# Mutations in a nanobody modelled against an Ascaridoidea lipocalin

The target was a lipocalin from Ascaridoidea.

Target sequence: MRMLLASIICLMMVLESSSPCKIMLTIISKTVNPFLFQAIVPAIRVKTAITEFVYKEQTRVTVVEGMKCHEKRWILKTWKKLGSQWVAAKERRMKLDGNGRLNITVFDNYVPILYSRMGIVCSFGPC

Starting nanobody (numbered sequentially, not by an antibody scheme): EVQLVESGGGLVQPGGSLRLSCAASGRISSDFNLGWYRQAPGKGRELVAGIDGADGDTGYADSVKGRFTISRDNAKNTLYLQMNSLRPEDTAVYYCAFSRLTKTGGIYTSIYYWGQGTLVTVSS

A model of the two together, with the target as the first chain:
């Protein structure tokens, strides 16, 4: 009984350590204000390209792919325009993992909000 | 470096139409945002319409939605703004702009390439 439970626990740990993640991020502007966006995924040492949004309803798509993406919190960052320069605006941190699609919306206050998701688990932050 | 030349502005009656053109010299890459802006007397410059350089997605200011159409002709390296059902409040200097993001010394900056502007006057 104890050896069987230890084997099951070990097998479950091995299966979880081989958990791939593949997340299609869709970023949607709901503001007339220009902003920059970046997602940082520290667990897999990934930073998305920093992309500029300049008109309302502008949409950009990127894909994050790796293993055990939830092991560290993701960082979703925005910048706002100050003259010709960009300054940090808002930052949200949460654990994300799964295989699917995630829509992130940015409003006039520059806060990136998880608008909708399919196949994505979100925890340890504002979900 | 990109240089932009605008044309098509003029005087038109309310309800009329105009088509603005913006001829670009130089290479336009997929990382550019392209757009038309306008500035009325005593007001700030506002985005009127934008088009994504990569996938051609478009967006409009609420005040022009359904009346204005942005488009591009890649073969001619030209950006267009079709303006229909013009109103007196559309009177402004119209500018085309291309922009891209750059990073210098740890600071992010948008580089804008502007045309000289073309005046649109809507008056009865």
């Amino acid at each position: 009984m104890r050896m069987l439970l230890a084997s099951i626990i070990c097998l479950m740990m091995v299966l979880e350590s081989s958990s791939p993640c593949k997340i299609m991020l869709t970023i949607i502007s709901k503001t007339v204000n220009p902003f920059l966006f970046q997602a940082i995924v520290p667990a897999i040492r990934v930073k998305t390209a920093i992309t500029e949004f300049v008109y309302k309803e502008q949409t950009r798509v990127t894909v994050v792919e790796g293993m055990k993406c939830h092991e560290k919190r993701w960082i979703l960052k925005t910048w706002k325009k100050l003259g010709s320069q960009w300054v940090a605006a808002k930052e949200r941190r949460m654990k994300l993992d799964g295989n699917g699609r995630l829509n992130i919306t940015v409003f006039d206050n520059y806060v990136p909000i998880l608008y909708s998701r399919m196949g994505i688990v979100c925890s340890f932050g504002p979900c | 470096e990109v240089q932009l030349v605008e044309s098509g502005g003029g005087l038109v009656q309310p309800g009329g139409s105009l088509r603005l053109s913006c001829a670009a010299s130089g290479r336009i890459s997929s990382d550019f945002n392209l757009g038309w802006y306008r500035q009325a007397p005593g007001k700030g410059r506002e985005l009127v319409a934008g088009i994504d350089g990569a996938d051609g997605d478009t967006g409009y200011a609420d005040s022009v939605k359904g009346r204005f159409t942005i488009s591009r002709d890649n073969a001619k390296n030209t950006l267009y703004l079709q303006m229909n059902s013009l109103r007196p409040e559309d009177t402004a200097v119209y500018y085309c702009a291309f922009s891209r993001l750059t990073k210098t010394g740890g600071i992010y900056t948008s580089i804008y390439y502007w045309g000289q502007g073309t005046l649109v006057t809507v008056s009865s």

The structures and binding effects described here, however plausible, were computed rather than measured.

## CDR2 and the base of CDR3

The predicted annotation for D57N, in CDR2, was affinity-enhancing. The starting nanobody could not be placed reliably on the target, whereas the mutant adopted a defined pose. Its Asn57 hydrogen-bonded to target Tyr55 through both backbone and side chain, lay against target Gln58 and Thr59, and hydrogen-bonded to the Thr59 backbone. Asparagine is about the size of aspartate but is uncharged and can donate hydrogen bonds, which probably suited this stretch of the target better. D57N was carried forward as the running best.

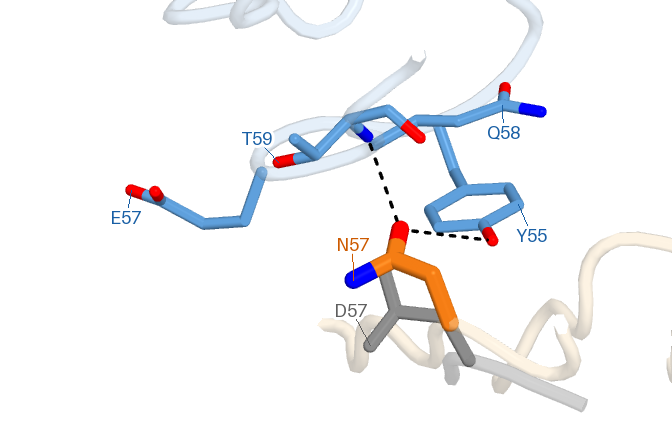
D57N beside target Tyr55, Glu57, Gln58 and Thr59, with the old side chain in gray, the new one in orange and target residues in blue. Each close-up shows one of several predicted models, with close polar atoms joined by dashes; the description keeps to bonds found in a majority of the models.

The modelled affinity of the G59S mutant, set against the running best, came out behind. Gly59 in CDR2 had only grazed target Tyr55 and Lys56, and with serine there the model no longer settled on a pose. The site may have needed the small size or backbone flexibility of glycine, which was retained.

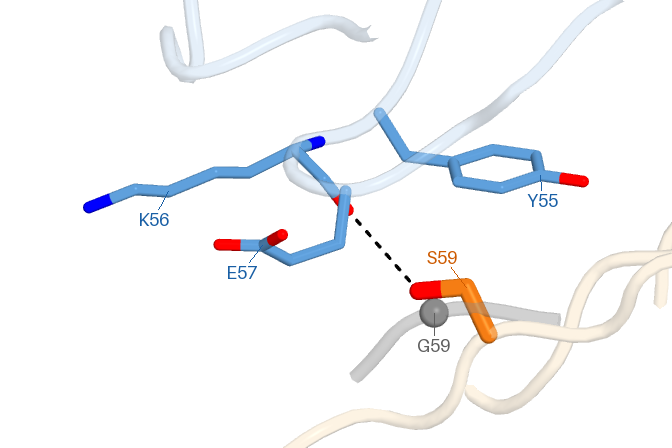
G59S with target Tyr55, Lys56 and Glu57.

For S99E, at the base of CDR3, the computed binding outlook was strongly negative. Ser99 had made marginal contact with target Glu52, and the mutant yielded no dependable complex. A longer, negatively charged side chain beside a target glutamate could have caused repulsion or crowding, although neither could be confirmed without a pose. The mutation was dropped.

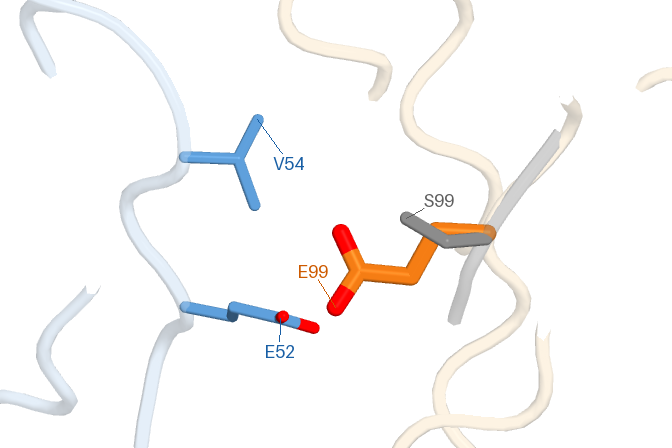
S99E laid onto the earlier design's pose, with target Glu52 and Val54.

D55N, in CDR2, was worth a look because it was predicted to improve binding greatly. Asp55 had only brushed target Thr59, whereas Asn55 hydrogen-bonded to its backbone. Elsewhere, nanobody Leu101 came to rest against target Trp86, and nanobody Asn33 lost a hydrogen bond to target Arg60. As at nanobody position 57, a neutral amide seemed a better partner for the target backbone than a carboxylate, which cannot donate a hydrogen bond and is costly to remove from water. D55N joined D57N in the running best.

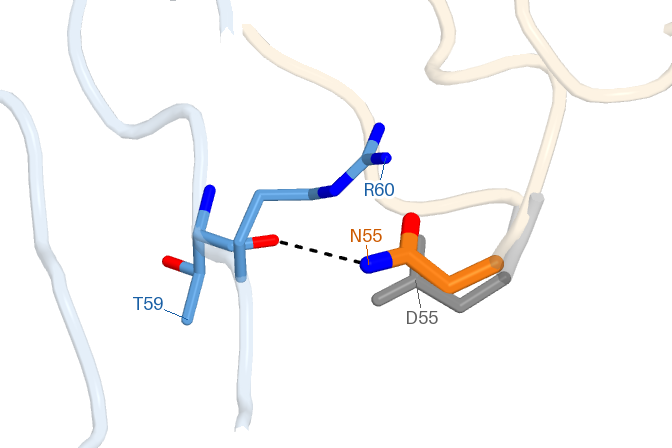
D55N with target Thr59 and Arg60.

## CDR2 positions 58 and 59

G59A was annotated in the predictions as strongly affinity-reducing. Ala59 packed against target Tyr55, which glycine had hardly reached, and nanobody Asn33 regained its hydrogen bond to target Arg60. However, nanobody Asn57 lost its backbone and side-chain hydrogen bonds to Tyr55, and nanobody Asp52 lost its hydrogen bond to target Gln58. The added methyl group appeared to make a local contact at the expense of the surrounding polar network, and the mutation was not kept.

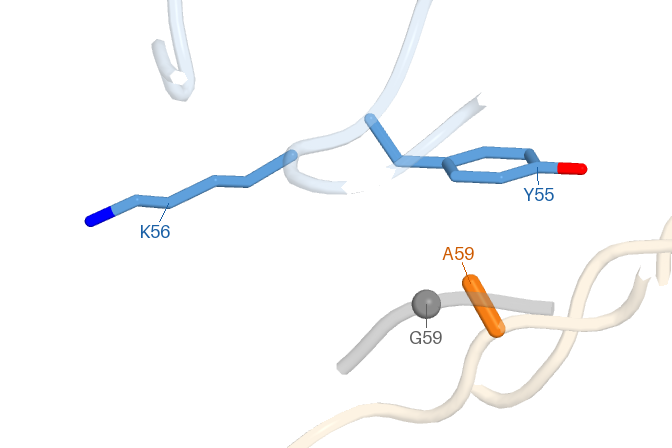
G59A with target Tyr55 and Lys56.

Set against the running best, the expected affinity of the T58I mutant came out far behind. Thr58 had been in slight contact with target Tyr55 and Glu57, while Ile58 only skimmed Tyr55. Nanobody Asn33 lost a hydrogen bond to the backbone of target Glu52, and nanobody Asp52 no longer lay against target Arg60. Isoleucine is branched like threonine but is larger and lacks the hydroxyl, so it may have shifted how the loops sat on the target. Thr58 stayed.

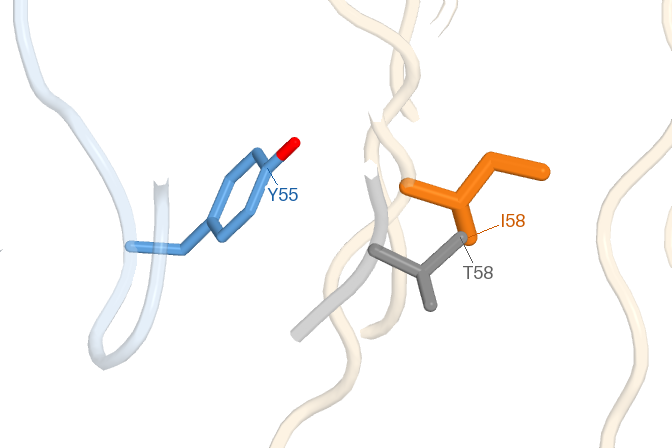
T58I with target Tyr55.

The predicted binding outlook for G59D was strongly negative. The light contact of Gly59 with target Tyr55 and Lys56 gave way to a complex that could not be modelled with confidence. An aspartate might in principle have paired with Lys56, but no such benefit emerged. Together with the serine and alanine results, this suggested that the difficulty lay in having a side chain here at all. The running best was unchanged.

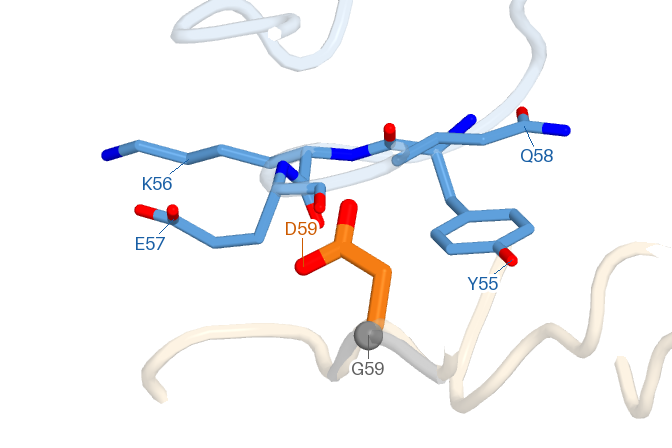
G59D laid onto the earlier design's pose, with target Tyr55, Lys56, Glu57 and Gln58.

## The loops around target residues 52 to 60

R100K, in CDR3, merited a look because it improved modelled binding. Both the arginine and the lysine made only glancing contact with target Glu52, so the contacts did not explain the gain. Lysine keeps the positive charge on a smaller end group, but whether that mattered was unclear. The mutation was added to the running best alongside D55N and D57N.

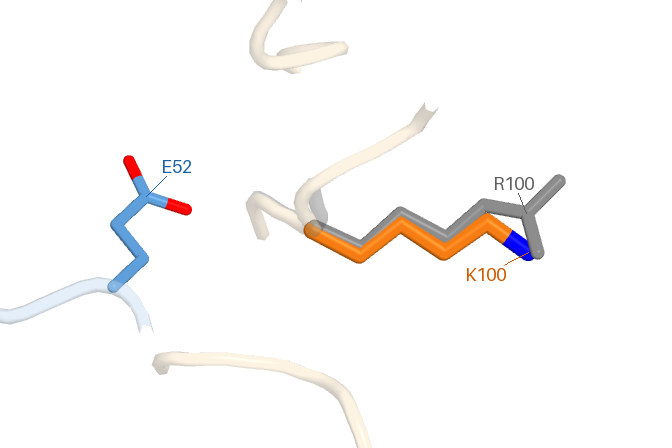
R100K with target Glu52.

The computed annotation for N57S, in CDR2, was affinity-reducing. Ser57 kept the hydrogen bond from its own backbone to target Tyr55 and still bonded to the backbone of target Thr59. It lacked the side-chain hydrogen bond to Tyr55 and the packing against target Gln58 that asparagine had supplied. A small neutral donor therefore seemed able to support the pose but too short to make the full set of contacts. Asn57 was retained.

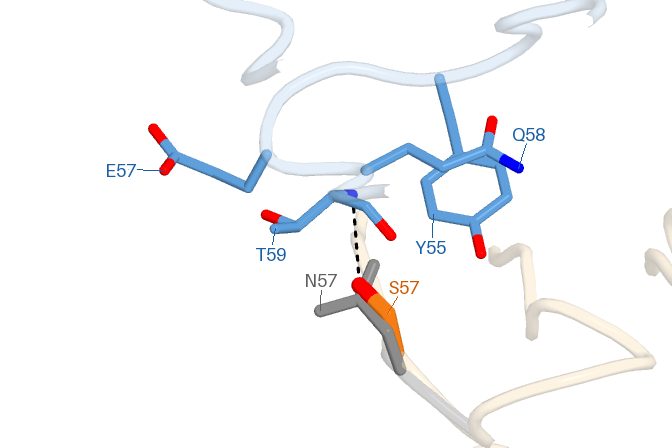
N57S with target Tyr55, Glu57, Gln58 and Thr59.

The predicted affinity of the A54D mutant fell far behind that of the running best. Ala54 in CDR2 had just reached target Arg60, but Asp54 formed no salt bridge with it and held no lasting contact with the target. Nanobody Asp52 lost its packing against Arg60, and framework Asp62 lost its salt bridge with target Lys56. A hydrogen bond from nanobody Asn33 to Arg60 and packing of nanobody Thr109 against target Ser84 did not compensate. Another carboxylate so close to Asp52 may have disturbed the loop, and the mutation was discarded.

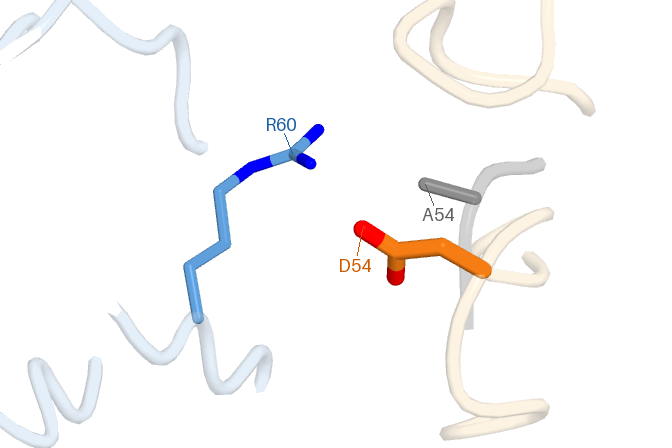
A54D with target Arg60.

## CDR1 and CDR2

For F32Y, in CDR1, the modelled binding outlook was likely neutral. Neither phenylalanine nor tyrosine made persistent contact with the target, so the added hydroxyl presumably had no partner across the interface. The running best kept Phe32.

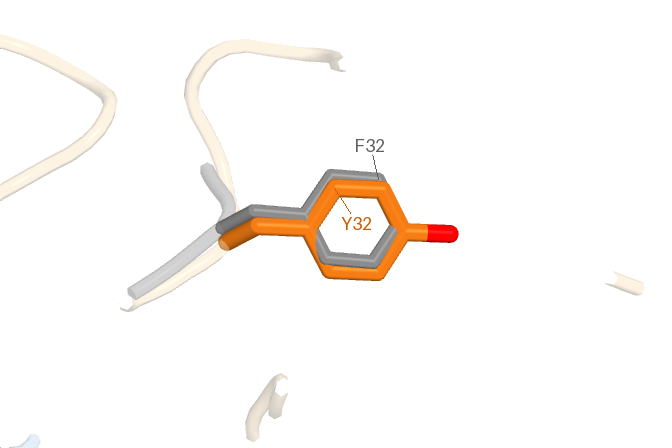
F32Y, with no target residue near enough to be drawn.

T58Y, in CDR2, was worth a look because it was predicted to impair binding severely. Like threonine, Tyr58 made only faint contact with target Tyr55. Its neighbour Asn57, however, lost its side-chain hydrogen bond to Tyr55 and its bond to the backbone of target Thr59, and the salt bridge between nanobody Asp62 and target Lys56 disappeared. New packing in CDR3, of Tyr108 against target Trp79 and Thr109 against target Ser84, did not offset these losses. As with isoleucine, a larger residue seemed to disrupt contacts made by other positions, and Thr58 was kept.

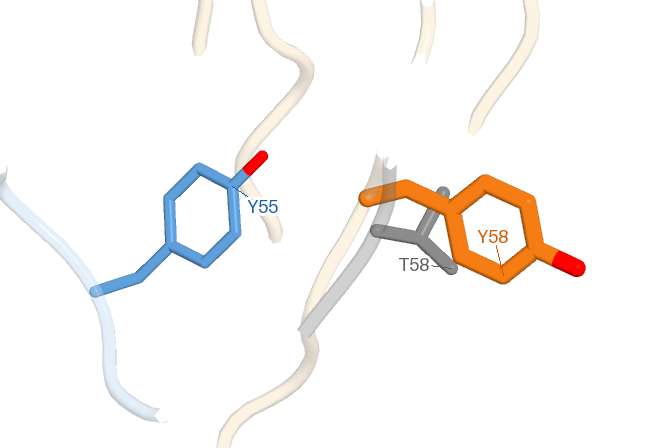
T58Y with target Tyr55.

The predicted annotation for N57E was strongly affinity-reducing. Asn57 had engaged target Tyr55, Gln58 and Thr59, whereas the glutamate mutant had no trustworthy pose, like the starting design with aspartate here. Both acidic residues lack the side-chain donor that asparagine and serine share, and their charge may also have been unfavorable near target Glu57. The mutation was not adopted.

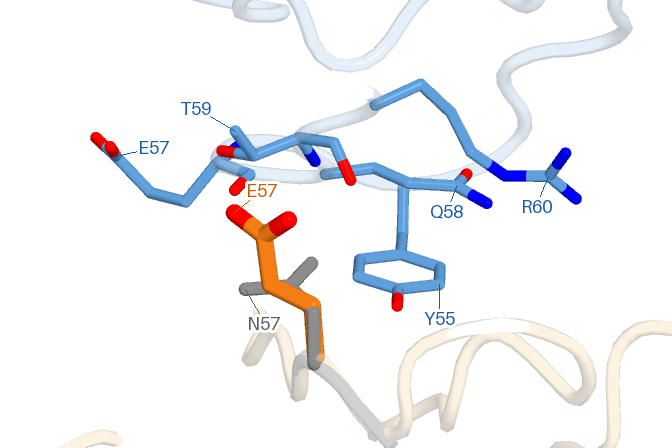
N57E laid onto the earlier design's pose, with target Tyr55, Glu57, Gln58, Thr59 and Arg60.

The computed affinity of the G59K mutant, set against the running best, came out far behind. Where Gly59 had lightly touched target Tyr55 and Lys56, lysine left the nanobody without a well-defined placement. Repulsion from Lys56 was possible, but neutral and acidic replacements had also fared poorly, so limited space or a need for glycine's backbone freedom was the more general explanation. Gly59 remained.

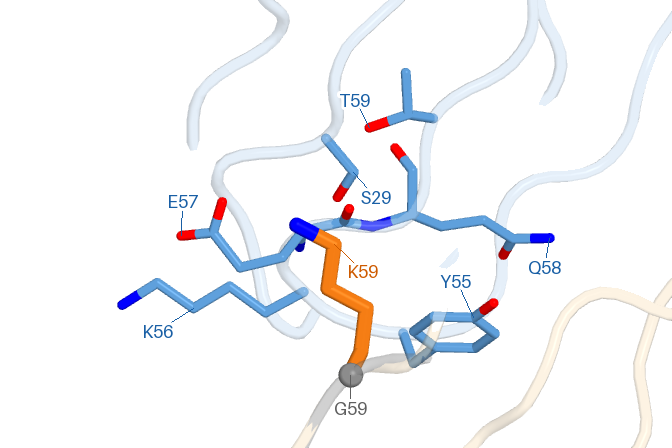
G59K laid onto the earlier design's pose, with target residues including Tyr55, Lys56, Glu57 and Gln58.

## CDR3 at target Leu36, Ile50 and Trp86

The predicted binding outlook for Y108N was likely neutral. Tyr108 had rested against target Leu36, Ile50 and Trp86, while Asn108 reached only Leu36. Nanobody Ile107 also lost its packing against target Gln85, and nanobody Leu101 gained packing against target Glu52. The aromatic ring may have contributed less than its contacts implied, or the rearrangement may have made up for its removal. Tyr108 was retained.

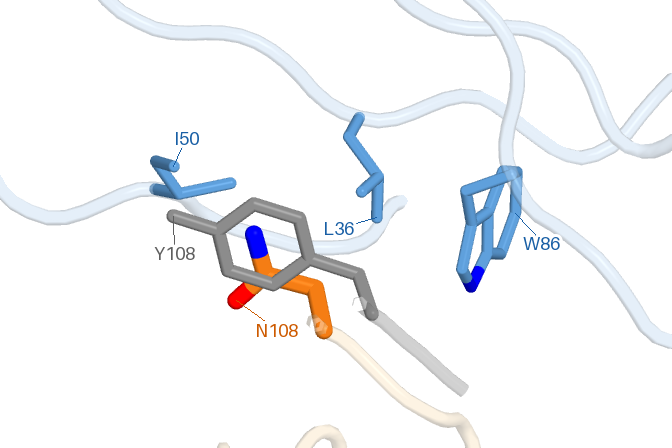
Y108N with target Leu36, Ile50 and Trp86.

## The whole interface

The best design overall carried D55N, D57N and R100K. It was predicted to bind far better than the starting nanobody, and its interface was modelled with confidence.

Final sequence: EVQLVESGGGLVQPGGSLRLSCAASGRISSDFNLGWYRQAPGKGRELVAGIDGANGNTGYADSVKGRFTISRDNAKNTLYLQMNSLRPEDTAVYYCAFSKLTKTGGIYTSIYYWGQGTLVTVSS

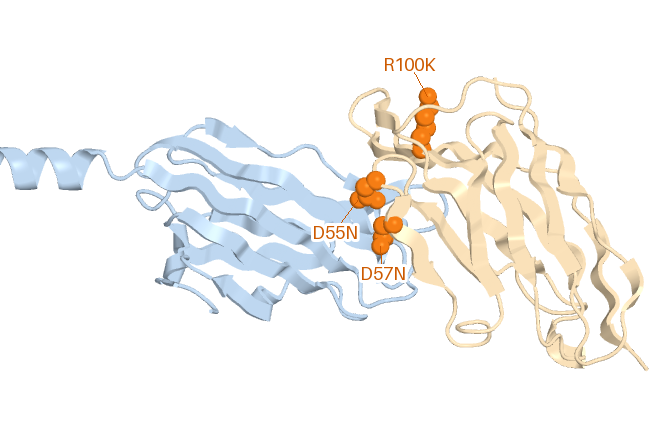
The whole final complex, with the target in pale blue, the nanobody in pale orange and the side chains that differ from the start as orange spheres.

The predictions favored a binder that met target residues 54 to 60 with a polar network centred on CDR2. Asparagine was the preferred residue among those tried at nanobody positions 55 and 57, where it hydrogen-bonded to the backbone of target Thr59 and, from position 57, to target Tyr55. Acidic side chains had a place where they found a basic partner: nanobody Asp52 formed a salt bridge with target Arg60 while hydrogen-bonding to Tyr55 and Gln58, and nanobody Asp62 paired with target Lys56. Nanobody Asn33 contacted target Val54 and Gln58, and framework Leu47 supplied a hydrophobic surface for Val54 and Tyr55. Asn33, Leu47, Asp52 and Asp62 were never mutated, so their roles rested on the modelled contacts alone.

In CDR3, Leu101 and Tyr108 covered target Leu36 and Ile50, with Tyr108 also reaching Trp86. Ile107 lay against target Gln85, and Ser110 hydrogen-bonded to target Glu52 and Trp86. The predictions did not require an aromatic residue at nanobody position 108, and they preferred lysine to arginine at position 100 for no evident structural reason.

The predictions disfavored acidic residues at nanobody positions 54, 55, 57 and 99, larger replacements for Thr58, and every side chain tried in place of Gly59. Overall, they favored neutral amides facing the target backbone, with small neighbouring residues that left the hydrogen-bond network undisturbed.